# Stepwise editing of a nanobody against a STAS domain protein

The target is a STAS domain-containing protein from Nitrobacteraceae: MVTTSSALNQTPDRLPQLLDIVQAKDLCDSLIFLIAQGPVRLDASDVERMSTPSAQVMLAAGRAADAAGIDFKIVDASEVFRNGLQDLGLRAEFTKWMV

The starting binder is a nanobody of 126 residues: QVQLVESGGGLVQAGDSLRLSCAASGRTHLLFVSAWFRQAPGKEREFVAAIVGIGESTYYADSVRGRFTISKDNAKNTVNLRMNSLKSEDTAIYYCAADSSARGSPLDNPSRYAYWGQGTQVTVSS

Backbone model:
């Protein structure tokens, strides 16, 4: 494991400004990698656009992390991120992961 | 399908800073992870730093944490390693590596990476 240091692990995983349909595959690949490393913290403060496919990728990742016993948190979510989840009917499902 | 070329190596004095660049060409949009490794004479190739995924998460070997910074410049298709507070122990050939898969061996294992540059020499004198 390359992140052998302690809780001083460096950068939080910042979500990009655009989480539209084009980014969904790259987001999925990134989340697969992050869950395999252990606890996941996603900084959603920069998110300015979110599509249904990207939201579904996030939902699947949260559920996979829960099933694997991996802590999964979304921090500092932007208004667009929160409103996007609400518009898709997913706000309640995401509440347990949002800080 | 991806070619990597390192640059920026050279001779510097202890305490100096140096910036290495890794220029990627070819099907670079497929790259998921990029990394720097180094190899000193008589030693095995060791992991230095990696930058991963859409969020550009960064990972560092303990020996360089706090002194080195890995970053990407997507407009130039380069991965950079800024090396501050250099020590004689940092003397090595530095290699750029990359891979397209989100899955594989740990980041510090050279077998994780399908693509490698030819290396650039960094020499730190006292």
């Amino acid at each position: 494991m390359v992140t052998t240091s302690s809780a001083l692990n460096q950068t939080p995983d910042r979500l990009p400004q655009l989480l539209d349909i084009v980014q969904a595959k790259d987001l999925c690949d990134s989340l697969i990698f992050l869950i395999a490393q252990g606890p996941v913290r996603l900084d959603a403060s920069d998110v300015e656009r979110m599509s249904t496919p990207s939201a579904q990728v996030m939902l699947a990742a949260g559920r996979a992390a829960d099933a694997a016993g991996i802590d999964f948190k979304i921090v500092d979510a932007s208004e667009v991120f929160r409103n996007g989840l609400q518009d898709l009917g997913l706000r309640a499902e995401f509440t347990k992961w949002m800080v | 399908q991806v070619q990597l070329v390192e640059s920026g190596g050279g001779l510097v004095q202890a305490g100096d800073s140096l910036r290495l660049s890794c220029a990627a060409s070819g099907r670079t949009h497929l790259l998921f992870v990029s990394a720097w490794f180094r190899q000193a004479p008589g030693k095995e190739r060791e992991f230095v730093a990696a930058i991963v995924g859409i969020g550009e998460s960064t990972y560092y070997a303990d020996s360089v944490r706090g002194r080195f910074t890995i970053s990407k410049d997507n407009a130039k298709n380069t991965v950079n390693l800024r090396m501050n507070s250099l020590k004689s122990e940092d003397t090595a050939i530095y290699y750029c590596a990359a891979d397209s898969s989100a899955r594989g061996s740990p980041l510090d294992n050279p077998s994780r990476y399908a693509y490698w540059g030819q290396g650039t020499q960094v020499t730190v004198s006292s």

The site centers on a target helix running through Gln23, Asp26, Leu27, Asp29, Ser30, Ile32 and Phe33, with further contacts nearer the N-terminus. All three nanobody loops reach it: CDR1 with Phe32, CDR2 with residues between Val52 and Tyr59, and CDR3 with Ala102, Arg103 and Leu107. Numbering is sequential along each chain and follows no antibody scheme.

The structures and the effect of every edit are inferred by computation, not measured. Each step edits the running best and is compared with it.

## Step 1: F32T and Y59F

Binder Phe32 lies against target Asp29, Ser30 and Phe33, and binder Tyr59 also meets Phe33. The pair is strongly disfavored by the calculation and is dropped. The variant has no reliable placement on the target. Thr32 offers far less surface than an aromatic ring and Phe59 lacks a hydroxyl, so either edit could be responsible.

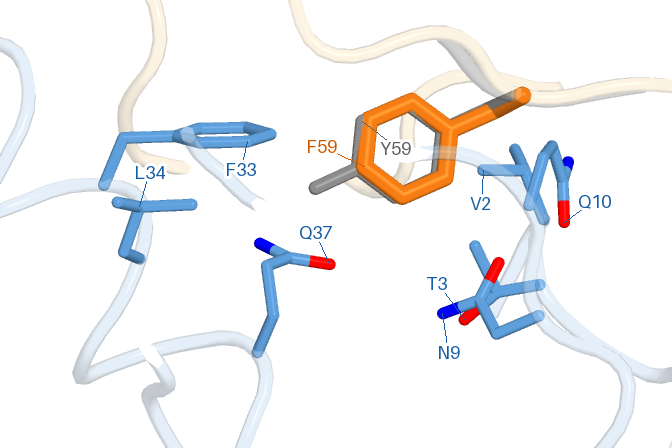
Y59F overlaid on the earlier pose near target Gln10 and Phe33, with the old side chain gray, the new one orange and target residues blue. Here and below, any dashes link polar atoms that lie close in one sampled model; the text counts only contacts that most of the models share.

## Step 2: A102P and D108S

In CDR3, Ala102 touches target Asp29, while Asp108 only grazes target Met1 and Val2. Predicted affinity rises, and both edits enter the running best. Pro102 keeps Asp29 and adds target Ile32, while Ser108 brushes target Thr4. Proline may stiffen the loop as well as supplying nonpolar surface, though removing the charge at 108 could also contribute.

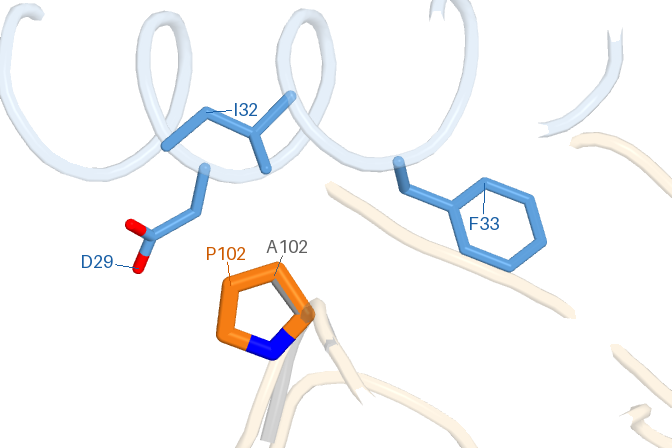
A102P beside target Asp29, Ile32 and Phe33.

## Step 3: S57N and R103L

Binder Ser57 hydrogen-bonds to target Asp13, and binder Arg103 rests on target Ile32. Computed binding goes down, so neither edit is kept. The nanobody shifts, yet Asn57 still bonds to Asp13, Leu103 still meets Ile32, and binder Ile54 picks up target Leu27. These contacts do not explain the decline.

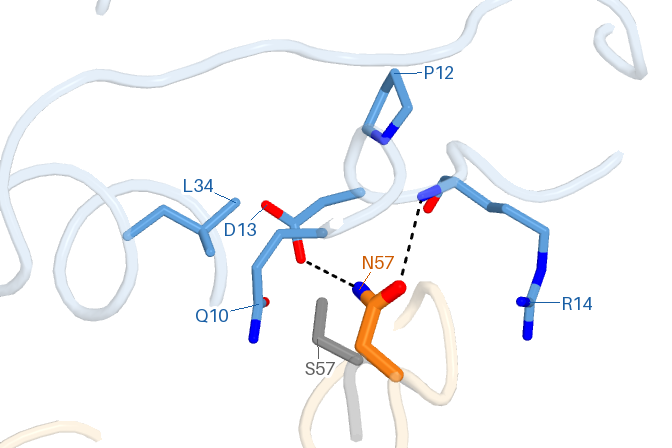
S57N near target Asp13, Arg14 and Leu34.

## Step 4: I54L and Y59P

Binder Ile54 covers target Pro16, Gln23 and Asp26, with a backbone hydrogen bond to Ser30. Binder Tyr59 now contacts target Ser5, Gln10 and Phe33 and hydrogen-bonds to Gln10. The edits are expected to reduce affinity sharply and are discarded. No dependable pose emerges. Proline removes both the aromatic ring and a backbone NH, which may matter more than the change of shape at 54.

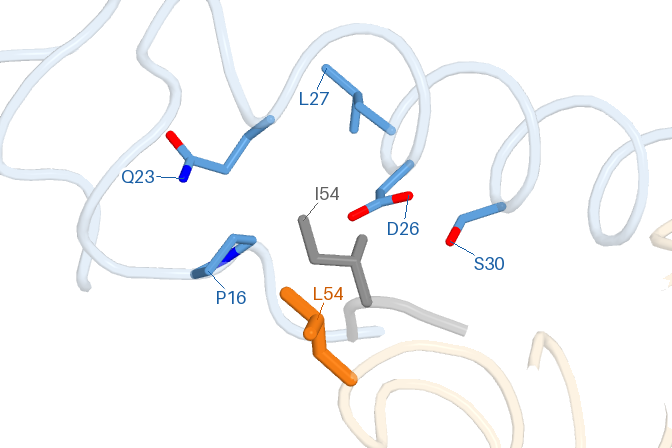
I54L overlaid on the earlier pose, beside target Pro16, Gln23, Asp26 and Ser30.

## Step 5: S57W and P102R

These edits replace Ser57, bonded to target Asp13, and Pro102, which lies on target Asp29 and Ile32. The combination is predicted to be deleterious and is not retained. Trp57 reaches target Asp13, Ser30 and Leu34 and bonds to the Arg14 backbone, while Arg102 forms a salt bridge with Asp29. However, the pose moves, and binder positions 102 and 103 both lose Ile32. The new interactions may not repay that lost nonpolar contact.

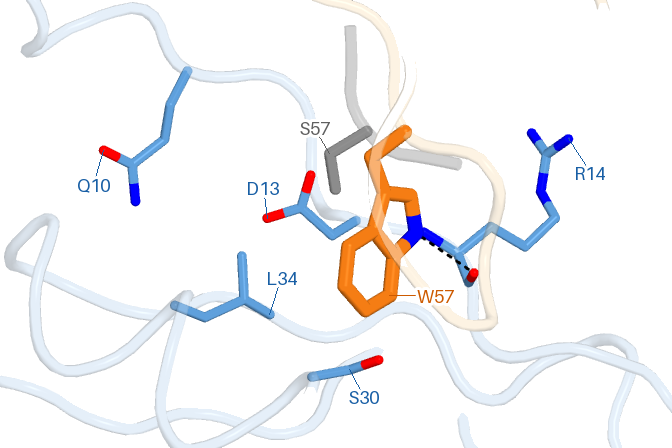
S57W among target Asp13, Arg14, Ser30 and Leu34.

## Step 6: V52L and G53M

In CDR2, Val52 sits against target Phe33, and Gly53 lightly touches target Ser30. Predicted affinity falls steeply, leaving the running best unchanged. The modelled complex is too uncertain for contacts to be assigned. Both edits add bulk close to the helix, where there may be little room.

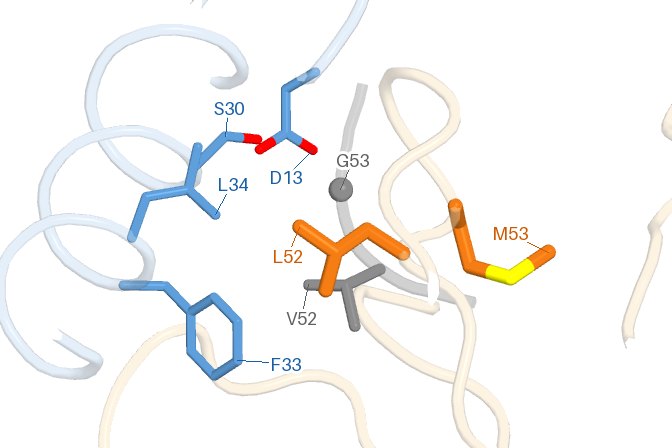
V52L and G53M near target Ser30, Phe33 and Leu34.

## Step 7: P102Y and L107Y

Binder Pro102 contacts target Asp29 and Ile32, and binder Leu107 contacts target Phe33. The calculation heavily disfavors the two tyrosines, and both are rejected. It finds no convincing binding arrangement. Large rings may crowd positions that compact aliphatic side chains already fill.

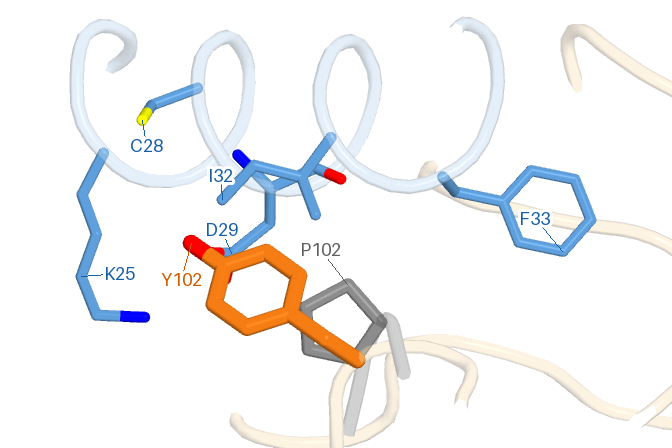
P102Y overlaid on the earlier pose, near target Asp29, Ile32 and Phe33.

## Step 8: S57G and Y59D

Binder Ser57 supplies the hydrogen bond to target Asp13, while Tyr59 spans target Ser5, Gln10 and Phe33. Computed binding drops markedly, and the variant is set aside. Its position on the target is unresolved. Glycine removes a bonding hydroxyl, and aspartate would put a charge beside the Phe33 ring, both plausible costs.

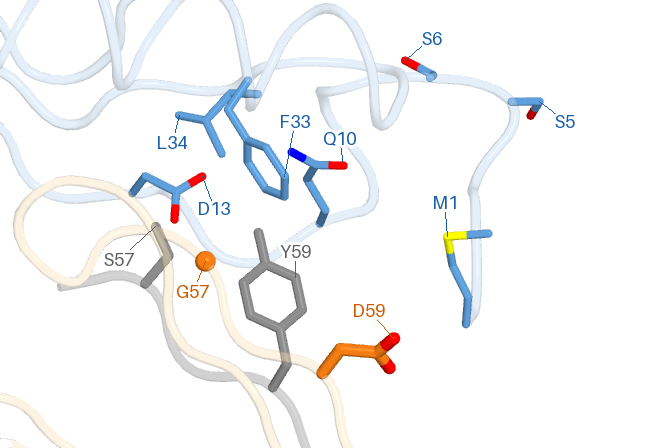
Y59D and S57G near target Ser5, Gln10, Asp13 and Phe33.

## Step 9: V52I and I54T

Binder Val52 meets target Phe33, and binder Ile54 meets target Pro16, Gln23, Asp26 and Ser30. A large loss of affinity is predicted, so the running best stands. No trustworthy pose is obtained. Both edits preserve β-branching, but the extra carbon at 52 may crowd Phe33, and threonine gives up nonpolar surface at 54.

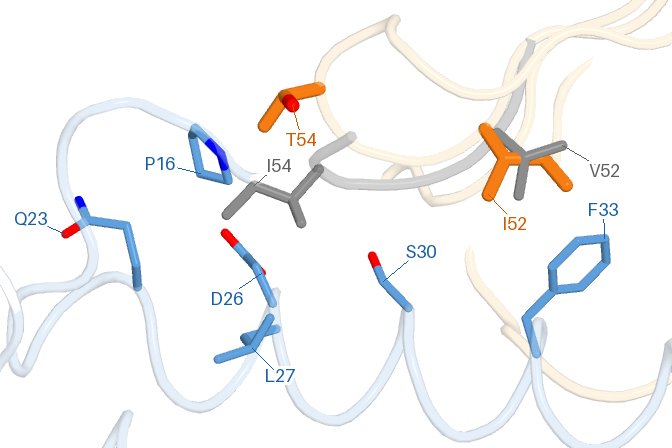
I54T and V52I overlaid on the earlier pose, along target Gln23, Asp26, Ser30 and Phe33.

## Step 10: V52L and Y59L

Binder Val52 and Tyr59 both touch target Phe33, and Tyr59 also bonds to target Gln10. The double edit is predicted to be highly deleterious and is dropped. The binder cannot be placed with confidence. Hydrophobicity alone appears insufficient around Phe33, although the two leucines cannot be judged separately.

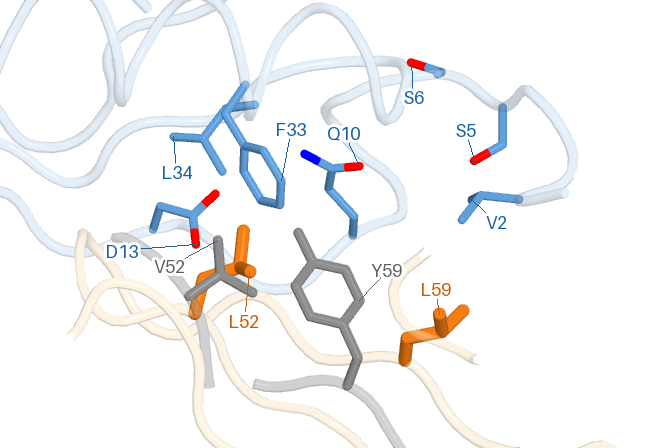
Y59L and V52L near target Ser5, Gln10 and Phe33.

## Step 11: F32N and Y59V

Binder Phe32 covers target Asp29, Ser30 and Phe33, while Tyr59 lies on target Ser5, Gln10 and Phe33. Predicted affinity falls substantially, and neither edit is carried forward. The pose is again uncertain. Losing both aromatic rings probably leaves too little surface against Phe33.

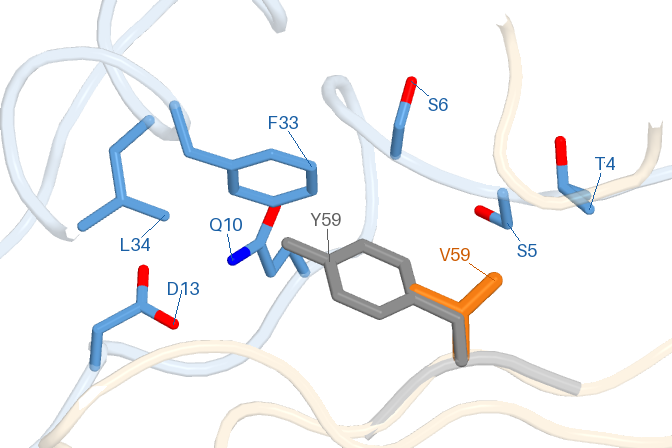
Y59V overlaid on the earlier pose, near target Ser5, Gln10 and Phe33.

## Step 12: I54K and Y59M

Binder Ile54 lies among target Pro16, Gln23 and Asp26, and Tyr59 links target Phe33 with Ser5 and Gln10. These edits are expected to reduce affinity greatly and are discarded. No well-defined complex results. Lysine could in principle pair with Asp26, but two flexible chains may reproduce the original packing poorly.

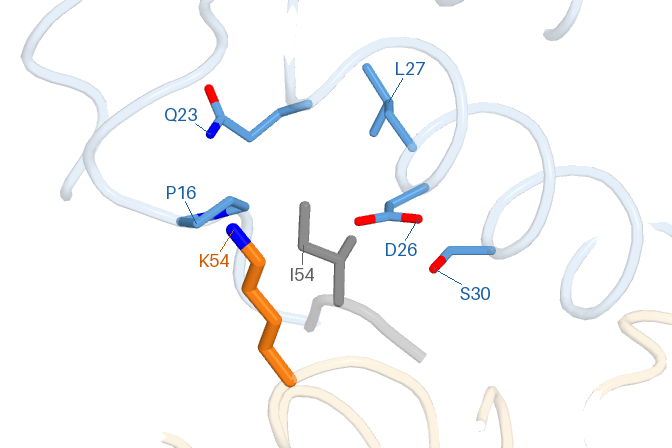
I54K overlaid on the earlier pose, near target Pro16, Gln23, Asp26 and Leu27.

## Step 13: G55I and R103L

Binder Gly55 makes only marginal contact with target Arg14 and Ser30, and Arg103 rests on target Ile32. The pair is strongly favored by the calculation and becomes the running best. The pose shifts, and Ile55 now packs against target Asp13, Leu15, Ser30 and Leu34. Leu103 keeps Ile32, and binder Ile54 gains target Leu27.

Ile55 appears to fill a leucine-lined hollow that glycine leaves empty. It is the likelier source of the gain, since R103L also accompanies the decline in step 3, but neither edit is tested alone.

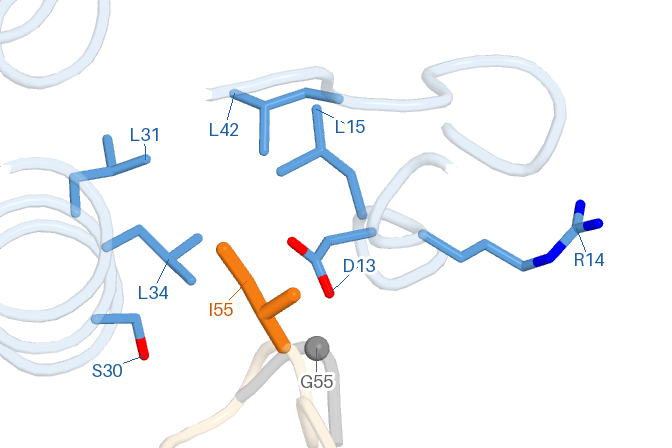
G55I among target Asp13, Leu15, Ser30, Leu31 and Leu34.

## Step 14: I55L and S57T

Binder Ile55 contacts target Asp13, Leu15, Ser30 and Leu34, and Ser57 bonds to Asp13. The change is predicted to be roughly neutral, so Ile55 and Ser57 remain. Leu55 keeps only Asp13 and Leu15, while Thr57 preserves the hydrogen bond and reaches Leu34. Threonine's methyl group may make up for some of the packing lost at 55.

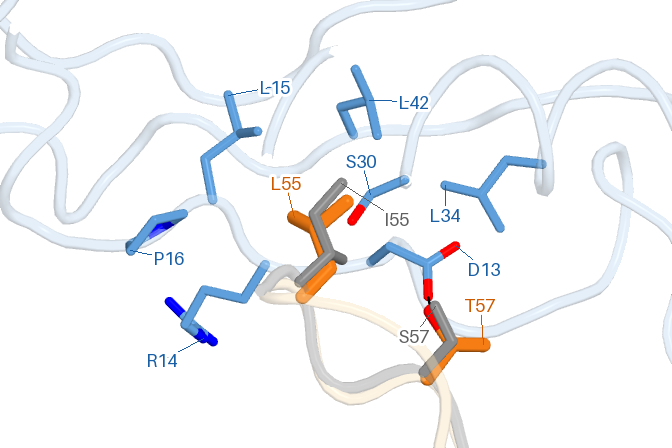
I55L and S57T near target Asp13, Leu15, Ser30 and Leu34.

## Step 15: L103R and L107I

Binder Leu103, which touches target Ile32, reverts to arginine, and Leu107, on target Phe33, becomes isoleucine. Computed binding goes up, and both edits are carried forward. Ile107 stays on Phe33, while Arg103 has no persistent target contact. Elsewhere, binder Ile55 gains target Leu31 and binder Tyr59 gains target Gln37. The benefit may therefore come from a better seating of CDR2, and contact between position 103 and Ile32 seems dispensable.

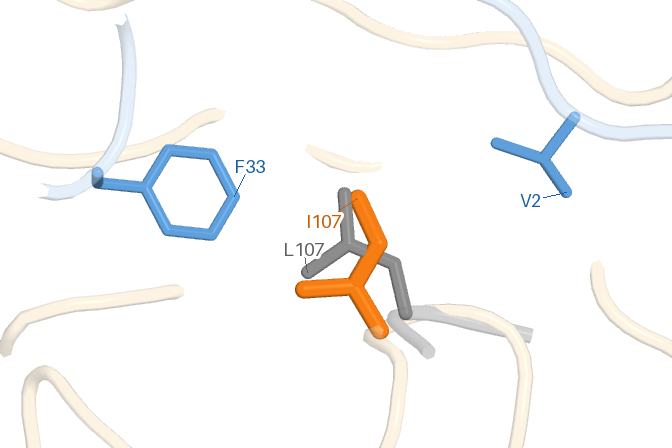
L107I beside target Val2 and Phe33.

## Step 16: T58S and Y59S

Binder Thr58 now forms a backbone-to-backbone hydrogen bond with target Ser5, and Tyr59 lies on target Thr4, Phe33 and Gln37. Predicted affinity falls sharply, and the edits are rejected. Neither serine holds a lasting contact, although binder Ser57 regains its bond to target Asp13. Serine can make the same backbone bond as threonine, so the loss may reflect weaker strand propensity or the missing support of the Tyr59 ring.

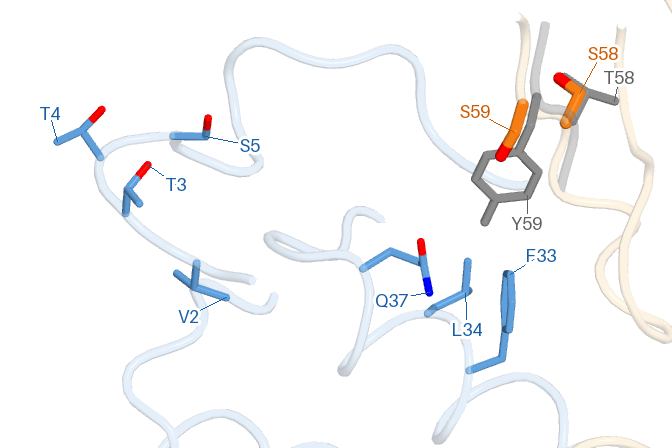
Y59S and T58S near target Thr4, Ser5, Phe33 and Gln37.

## Step 17: Y59T and S108Y

Binder Tyr59 bridges target Thr4, Phe33 and Gln37, and Ser108 touches target Val2. The calculation strongly disfavors this pair, which is not kept. Neither new side chain stays in contact with the target, though the bond from binder Ser57 to target Asp13 returns. Threonine is probably too short to replace the ring at 59, and tyrosine may be too bulky at 108.

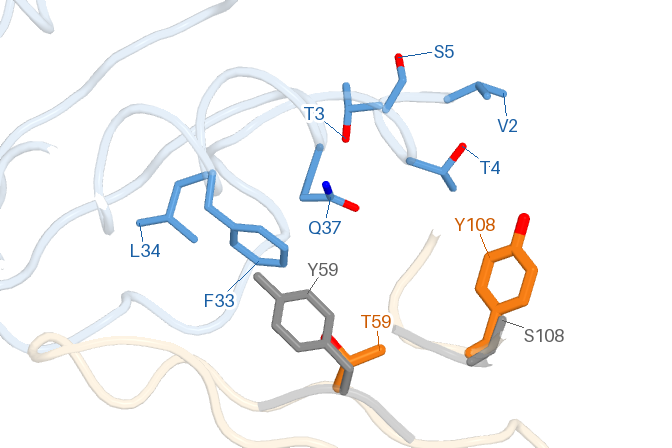
Y59T and S108Y near target Val2, Thr4, Phe33 and Gln37.

## The final design and what the target favors

The best design overall comes from step 15: QVQLVESGGGLVQAGDSLRLSCAASGRTHLLFVSAWFRQAPGKEREFVAAIVGIIESTYYADSVRGRFTISKDNAKNTVNLRMNSLKSEDTAIYYCAADSSPRGSPISNPSRYAYWGQGTQVTVSS

It differs from the start by G55I, A102P, L107I and D108S. Its modelled interface is confident, and its predicted binding is far better than that of the starting design.

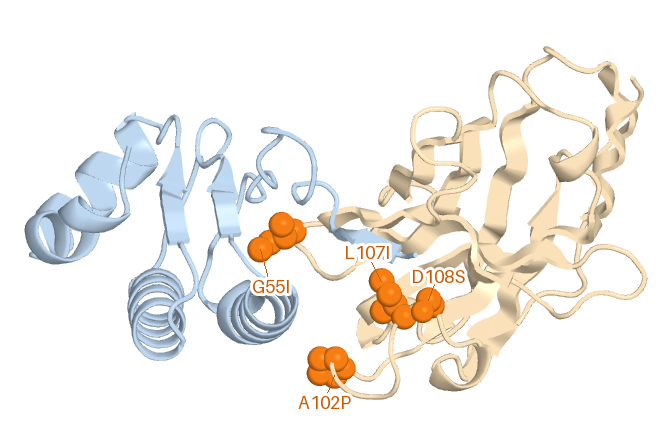
The final complex, with the target pale blue, the binder pale orange and side chains that differ from the start as orange spheres.

The predictions favor enclosing target Phe33 with aromatic rings at binder positions 32 and 59, valine at 52 and an aliphatic side chain at 107, preferably isoleucine. They also favor two branched hydrophobic residues in CDR2. Ile54 lies on target Gln23, Asp26 and Leu27 and bonds to Ser30 through its backbone. Ile55 fills the hollow formed by target Asp13, Leu15, Leu27, Ser30, Leu31 and Leu34, where leucine is tolerated alongside Thr57.

Around this core, the favored side chains are compact: serine or threonine at binder position 57, proline at 102 against target Asp29, and serine at 108 against target Val2. The target's N-terminal segment is held by backbone hydrogen bonds from binder Thr58 to Ser5 and from Asp62 to Met1. Framework residues Arg65 and Phe47 add a hydrogen bond to target Thr3 and packing on Val2.

Every variant replacing binder Phe32, Val52, Ile54 or Tyr59 is strongly disfavored, as are those adding bulk at 53 or tyrosine at 102, 107 or 108. Because edits always come in pairs, these cautions do not isolate single residues. Overall, the calculations favor filling empty nonpolar space while preserving the packing around Phe33, and a new salt bridge or hydrogen bond does not by itself guarantee a predicted gain.